Client: What surface does the binder cover on this target, a type I restriction modification DNA specificity domain-containing protein from Bacilli?

Consultant: A patch made mostly of loops, with a little strand and helix. Structures and outcomes here are computed, not measured, and every effect reflects how a structure predictor rates the interface.

Client: The target sequence is: MSNNLYRLSDICSPKQWKTISMNQLTDEGYPVYGANGIIGYYSEYTHTEETILITCRGATCGEINICQPYSYVTGNAMALDSLDKEKVDLKYLYYYLKYRGFKDVISGSAQPQITRNNISKIKIYLPDKNRQMLISSSEE

The starting nanobody, numbered sequentially along its chain, is: QVQLVESGGGLVQPRGSLRLSCAASGFTFSYFPMSWYRQAPGKEREMVSTIKNGDGATNYSDSVKGRFTISRDNAKNTVYLHMNSLKPEDTAVYYCNAEGFEDGPWGQGTQVTVSS

Predicted complex (target, then binder):
């Protein structure tokens, strides 16, 4: 099991998308993902496929979700864009990160946050894809 | 249109109790984690407690854990903070907040004063 450790930035591109204000949310359109799941709807989307989201601001900092295809991810969530699907299974990474937690990369006592730079450096254990899928199936 | 209105503050003796309420309007309340923050004079606003949407899981700062209880009523679009065993250091303006946005929304807050 030696050298199966990767930096998060080796397998995806963490990104915060443009923040939209609460008064821009509507009852129709594409789902908007925020501090903990869907928070409303909007006329645009940022993502066409399922993407892991890590809440990066506020009291729910460090919560992890997966958005639906055709969703808007607001800037309170760090999207793990451009996932290297040859190396990592989405559900494996989701459960891995959920168990790992993010306390070591959360900063700010009054206004908790996770920065792109700090989350990019965390280490991820990636066994081969078959083992990843076996592990993610047992977690579901 | 988004509005948060805090109430229930007041002057209370040490070891007393208060119940704060926050009425929300202009957004789909049940979609949002709700939090209480407080701000003492000359200090930055600090997190006190959070209750998640969905499963309703709660979290508390160390300074209030065991003394304060957050709850929500999605049918009434209201979040509550039950404060027990109050101390002078709990004196502050208390604000509720819907999590998920960089700058709010914020209301006017409700003053809690614990006499020494």
């Amino acid at each position: 099991m030696s050298n199966n450790l990767y930096r998060l930035s080796d397998i995806c591109s963490p990104k915060q998308w443009k923040t939209i204000s609460m008064n821009q949310l509507t009852d129709e359109g594409y789902p908007v993902y925020g501090a903990n799941g869907i928070i409303g709807y909007y006329s645009e989307y940022t993502h066409t496929e399922e993407t892991i989201l890590i809440t990066c601001r506020g009291a729910t900092c460090g919560e992890i979700n997966i958005c639906q295809p055709y969703s808007y991810v607001t800037g309170n969530a760090m999207a793990l864009d451009s996932l290297d699907k040859e190396k990592v299974d989405l559900k494996y990474l989701y459960y891995y990160l959920k168990y790992r937690g993010f306390k070591d990369v959360i900063s700010g006592s009054a206004q908790p946050q996770i920065t792109r730079n700090n989350i990019s450096k965390i280490k991820i254990y990636l066994p081969d894809k078959n083992r990843q899928m076996l592990i993610s199936s047992s977690e579901e | 249109q988004v509005q948060l209105v805090e109430s229930g503050g007041g002057l209370v003796q040490p070891r007393g109790s208060l119940r704060l309420s926050c009425a929300a309007s202009g957004f789909t309340f049940s979609y949002f984690p709700m939090s209480w923050y407080r701000q003492a004079p000359g200090k930055e606003r600090e997190m006190v407690s959070t209750i998640k949407n969905g499963d309703g899981a709660t979290n508390y700062s160390d300074s209030v854990k065991g003394r304060f209880t957050i709850s929500r009523d999605n049918a009434k679009n209201t979040v509550y903070l039950h404060m027990n065993s109050l101390k002078p250091e709990d004196t502050a303006v208390y604000y509720c907040n819907a999590e998920g946005f960089e700058d709010g929304p914020w209301g006017q807050g409700t003053q809690v004063t614990v006499s020494s």

What does F101V do, in the binder's CDR3?

Consultant: The start has no reliable placement on the target, so F101 has no known partners. The mutation makes no real difference in silico. The pose stays uncertain, and the start remains the working design.

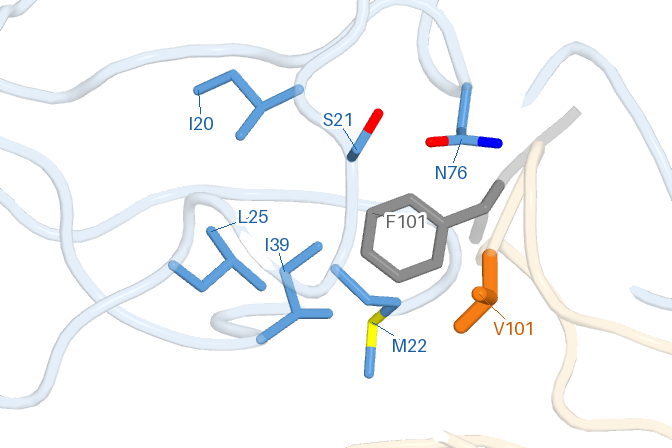
F101V near target I20, M22 and I39, with the old side chain gray, the new one orange and target residues blue. Throughout, dashed lines are the polar contacts of just the one model drawn; only those that persist from model to model count as bonds in the text.

Client: And E99Q, in the same loop?

Consultant: E99 also has no dependable contacts. Removing its charge is expected to hurt, though with the pose still unsettled, no contact explains why.

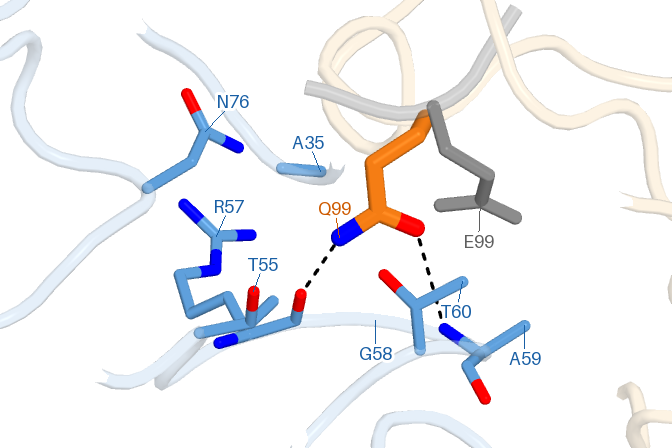
E99Q near target R57, A59 and T60.

Client: What about F101T with E102D?

Consultant: Neither old residue has an established partner. The modelled interface improves, and the pair enters the working design. A pose emerges, with T101 against target M22. D102 hydrogen-bonds to target T19, forms a salt bridge with R57 and makes a backbone hydrogen bond to N76. The shorter acid may suit this polar site, but the mutations share the credit.

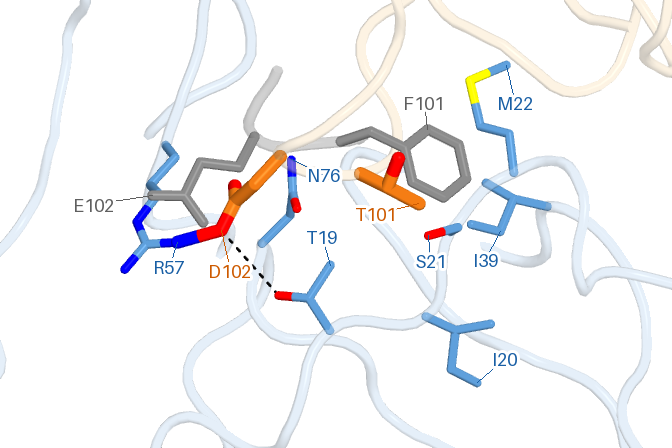
F101T and E102D with target T19, M22, R57 and N76.

Client: Suppose K52N in CDR2 comes with D102S.

Consultant: K52 forms a salt bridge with target E63, and D102 with R57. This variant underperforms in silico. Both replacements only graze the target. Binder D103 takes over the R57 bridge, but that apparently cannot offset losing two charged pairs.

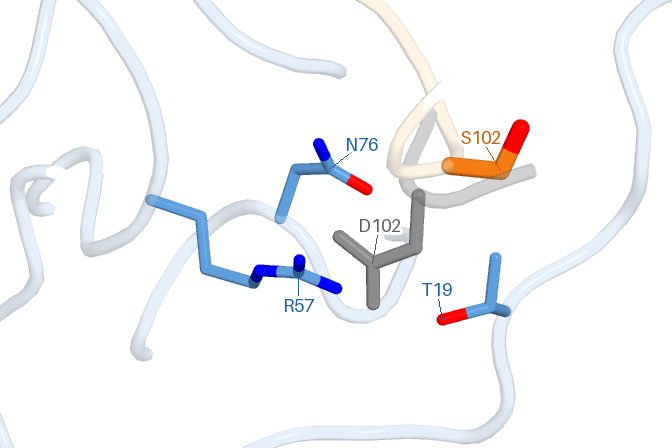
D102S with target T19, R57 and N76.

Client: How does D102P fare alone?

Consultant: It replaces the acid that engages target T19, R57 and N76, and it scores below the working design. Proline rests against T19 and R57 without the hydrogen bonds or salt bridge, suggesting that filling the space is not enough.

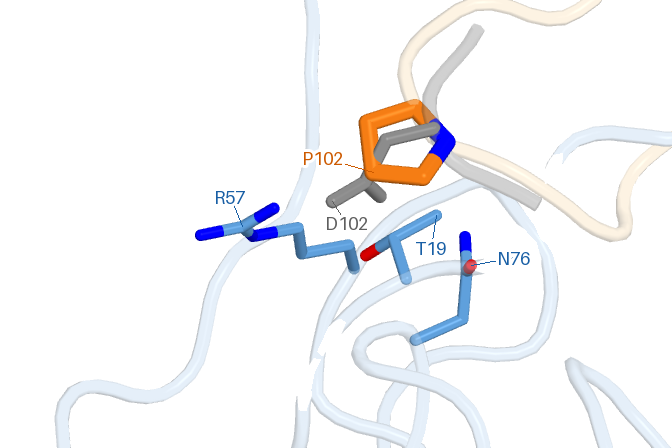
D102P with target T19, R57 and N76.

Client: What of Y31N in CDR1, plus T101A?

Consultant: Y31 lies against target I39 and G40, and T101 against M22. The result is about level, so neither is kept. N31 still reaches I39 and A101 still meets M22, so the ring and the threonine hydroxyl both seem dispensable here.

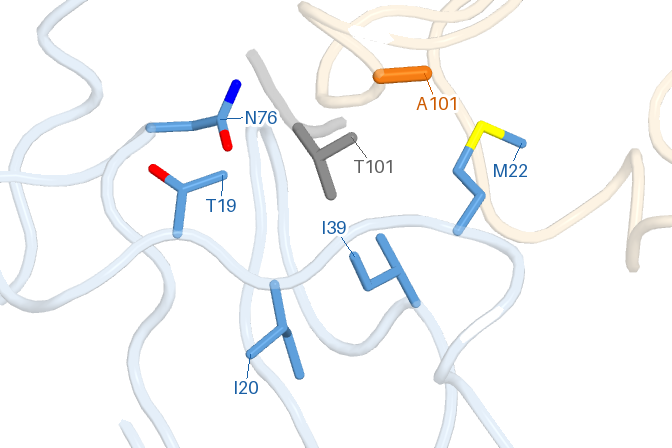
T101A with target I20, M22 and I39.

Client: And two CDR1 mutations, F27V and S35G?

Consultant: F27 leans on target M22, while S35 just brushes A59. The modelled interface deteriorates sharply. No reliable pose survives. Losing aromatic cover over M22 could be responsible, as could a more flexible backbone at 35.

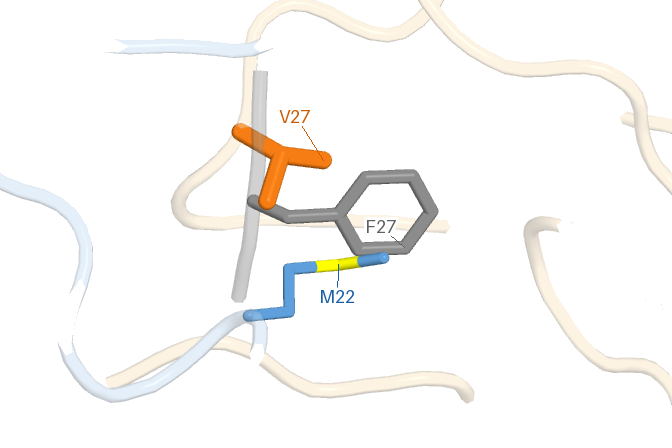
F27V with target M22.

Client: What if S35G comes with Y31F instead?

Consultant: The starting contacts are Y31 on target I39 and G40, and S35 lightly on A59. This pair is inferior by the score. F31 keeps only I39, and G35 has no lasting contact. The pose survives, hinting that F27V contributed to the previous collapse, though neither round isolates it.

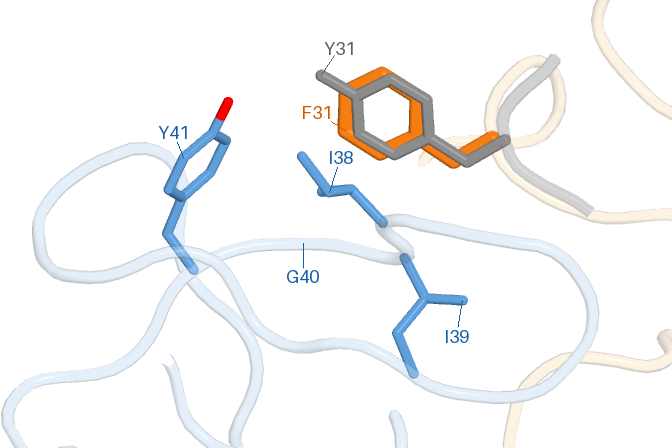
Y31F with target I39 and G40.

Client: Back in CDR3, what does D103T do?

Consultant: D103 sits against target S21. The variant scores about the same and is not adopted. T103 has no stable partner, but binder G100 and T101 gain hydrogen bonds to the backbone of target A35 and I20, which may compensate.

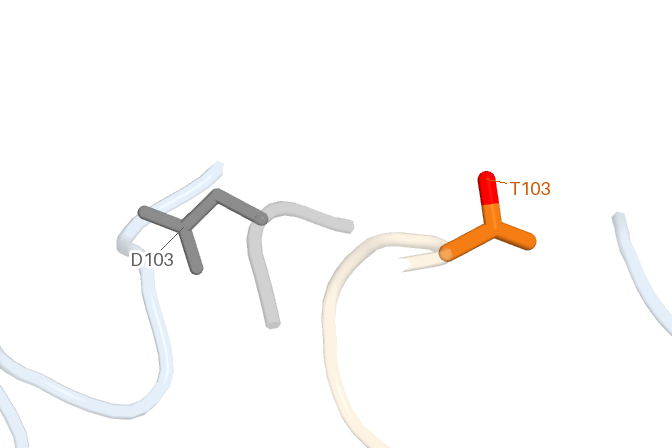
D103T, with the old binder laid onto the new pose and no target residue near enough to draw.

Client: How about Y31R with G100M?

Consultant: Y31 contacts target I39 and G40, while G100 in CDR3 only skims I39 and its surroundings. The pair outperforms the working design in silico, and both are carried forward. R31 has no consistent contact, whereas M100 packs between target M22 and I39 and makes a backbone hydrogen bond to N76. Binder V2, F27 and F32 leave M22, and framework E44 and R45 gain hydrogen bonds to target Q111. A flexible, greasy side chain plausibly suits that hydrophobic gap, though its effect is not isolated.

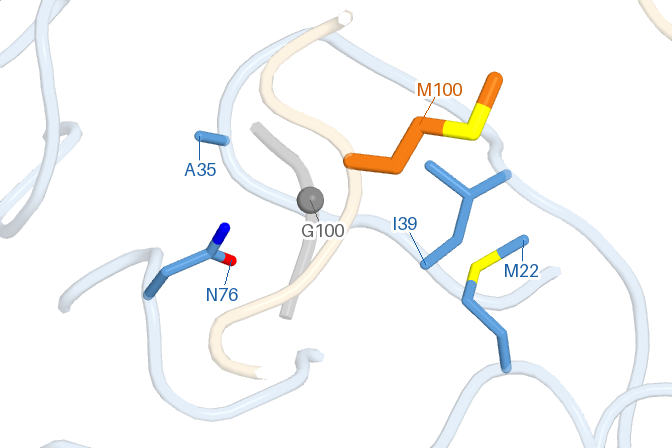
G100M with target M22, A35, I39 and N76.

Client: Then S35K with D102T?

Consultant: S35 is barely in reach of target A59, and D102 holds T19 and R57 while resting on N76. These mutations are expected to hurt badly. The pose becomes unreliable. Threonine cannot form the salt bridge, and lysine may crowd the interface, so either could be to blame.

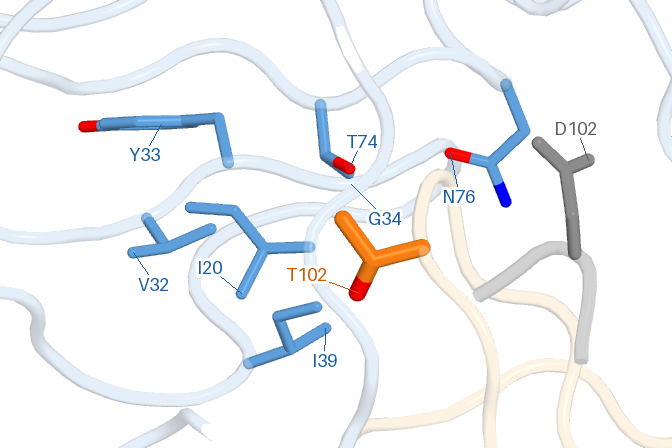
D102T, with the variant laid onto the earlier design's pose, near target I20, I39, T74 and N76.

Client: What happens with T50I in CDR2 and G104V in CDR3?

Consultant: T50 packs against target A59, and G104 makes glancing contact with M22. The variant scores far below the working design. I50 reaches both A59 and T60, and V104 has no regular partner. The binder shifts, and its Y37 and E44 lose their hydrogen bonds to target A59 and Q111. Added bulk may be displacing the framework.

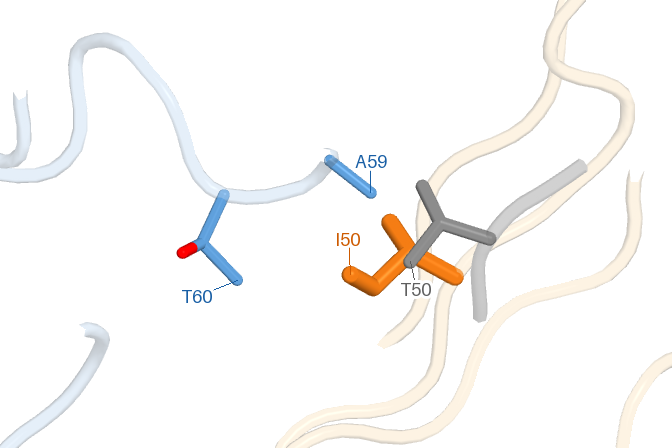
T50I with target A59 and T60.

Client: Can D102Y stand in for the acid?

Consultant: D102 supplies the hydrogen bond to target T19 and the salt bridge to R57. With tyrosine, the modelled interface deteriorates. The ring lies against R57 and the backbone bonds to N76, but both side-chain bonds vanish, and binder D103 lets go of target S21. Again, packing seems a poor substitute for charge.

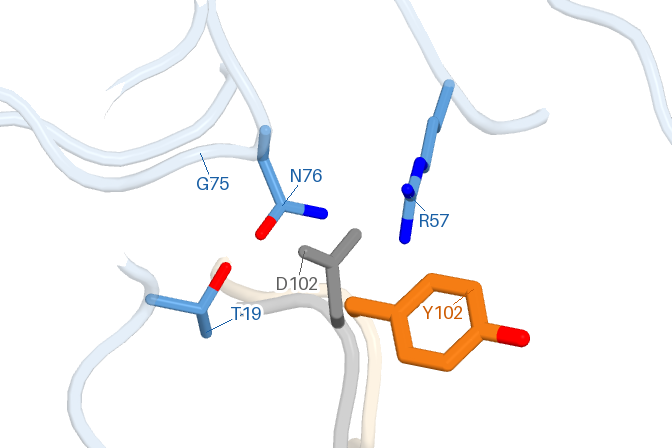
D102Y with target T19, R57 and N76.

Client: And M100R with D102H?

Consultant: M100 spans target M22 and I39, and D102 engages T19, R57 and N76. This combination is far inferior by the score. R100 keeps I39 and bonds to the target backbone but abandons M22, while H102 hardly meets R57. Losing a hydrophobic contact and a salt bridge together probably explains it.

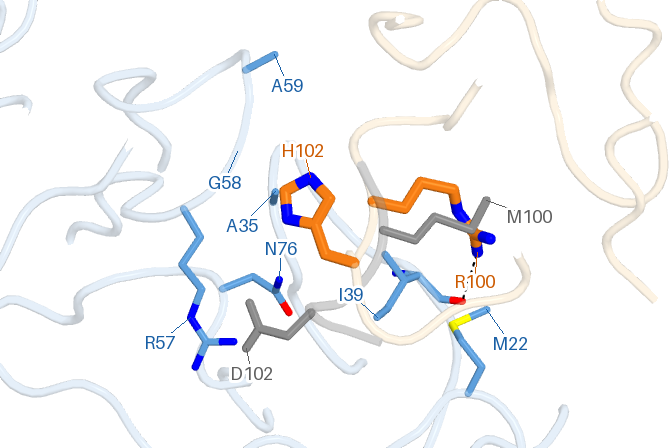
M100R and D102H with target M22, I39, R57 and N76.

Client: What about N53P in CDR2?

Consultant: N53 has no persistent contact with the target. The mutation is expected to help and joins the working design. Proline has no such contact either, although binder T101 gains a hydrogen bond to the backbone of target I20. Proline may stiffen CDR2 in a useful shape, but the contacts do not establish that.

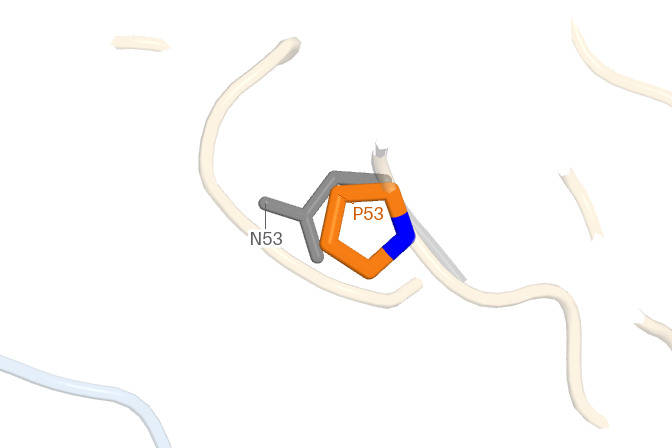
N53P, with no target residue near enough to draw.

Client: Which design comes out best overall?

Consultant: The one carrying Y31R, N53P, G100M, F101T and E102D. It scores far above the start and has a confidently predicted interface. Its sequence is: QVQLVESGGGLVQPRGSLRLSCAASGFTFSRFPMSWYRQAPGKEREMVSTIKPGDGATNYSDSVKGRFTISRDNAKNTVYLHMNSLKPEDTAVYYCNAEMTDDGPWGQGTQVTVSS

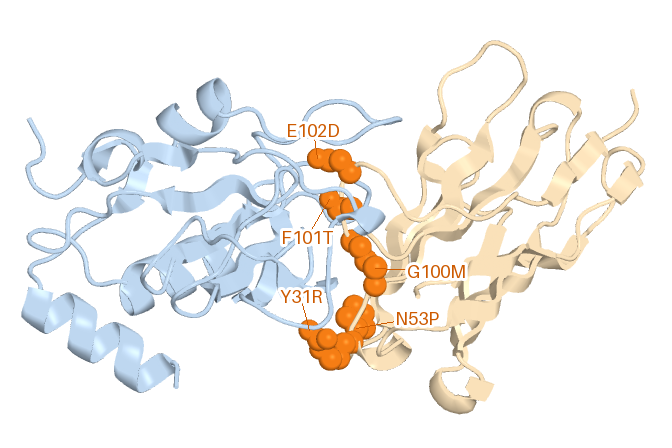
The final complex, target pale blue and binder pale orange, with side chains that differ from the start as orange spheres.

Client: So what does this target want from a binder?

Consultant: The predictions favor an interface centered on CDR3. They prefer aspartate at binder 102, facing target T19 and R57, and a hydrophobic residue such as methionine at 100, across target M22 and I39. A small residue at 101 suffices against M22, and proline at 53 seems to help indirectly.

They also favor keeping binder K52 opposite target E63, and E99 beside target N36 and A59. The framework carries part of the interface too: binder Y37 bonds to the backbone of target A59, and E44 through M47 meet the target loop from A110 to P112.

The clearest thing to avoid is replacing D102, since every variant that does so underperforms in silico. Arginine at 100, glycine or lysine at 35, and extra bulk at 50 and 104 also look unfavorable, although each appears only alongside another mutation.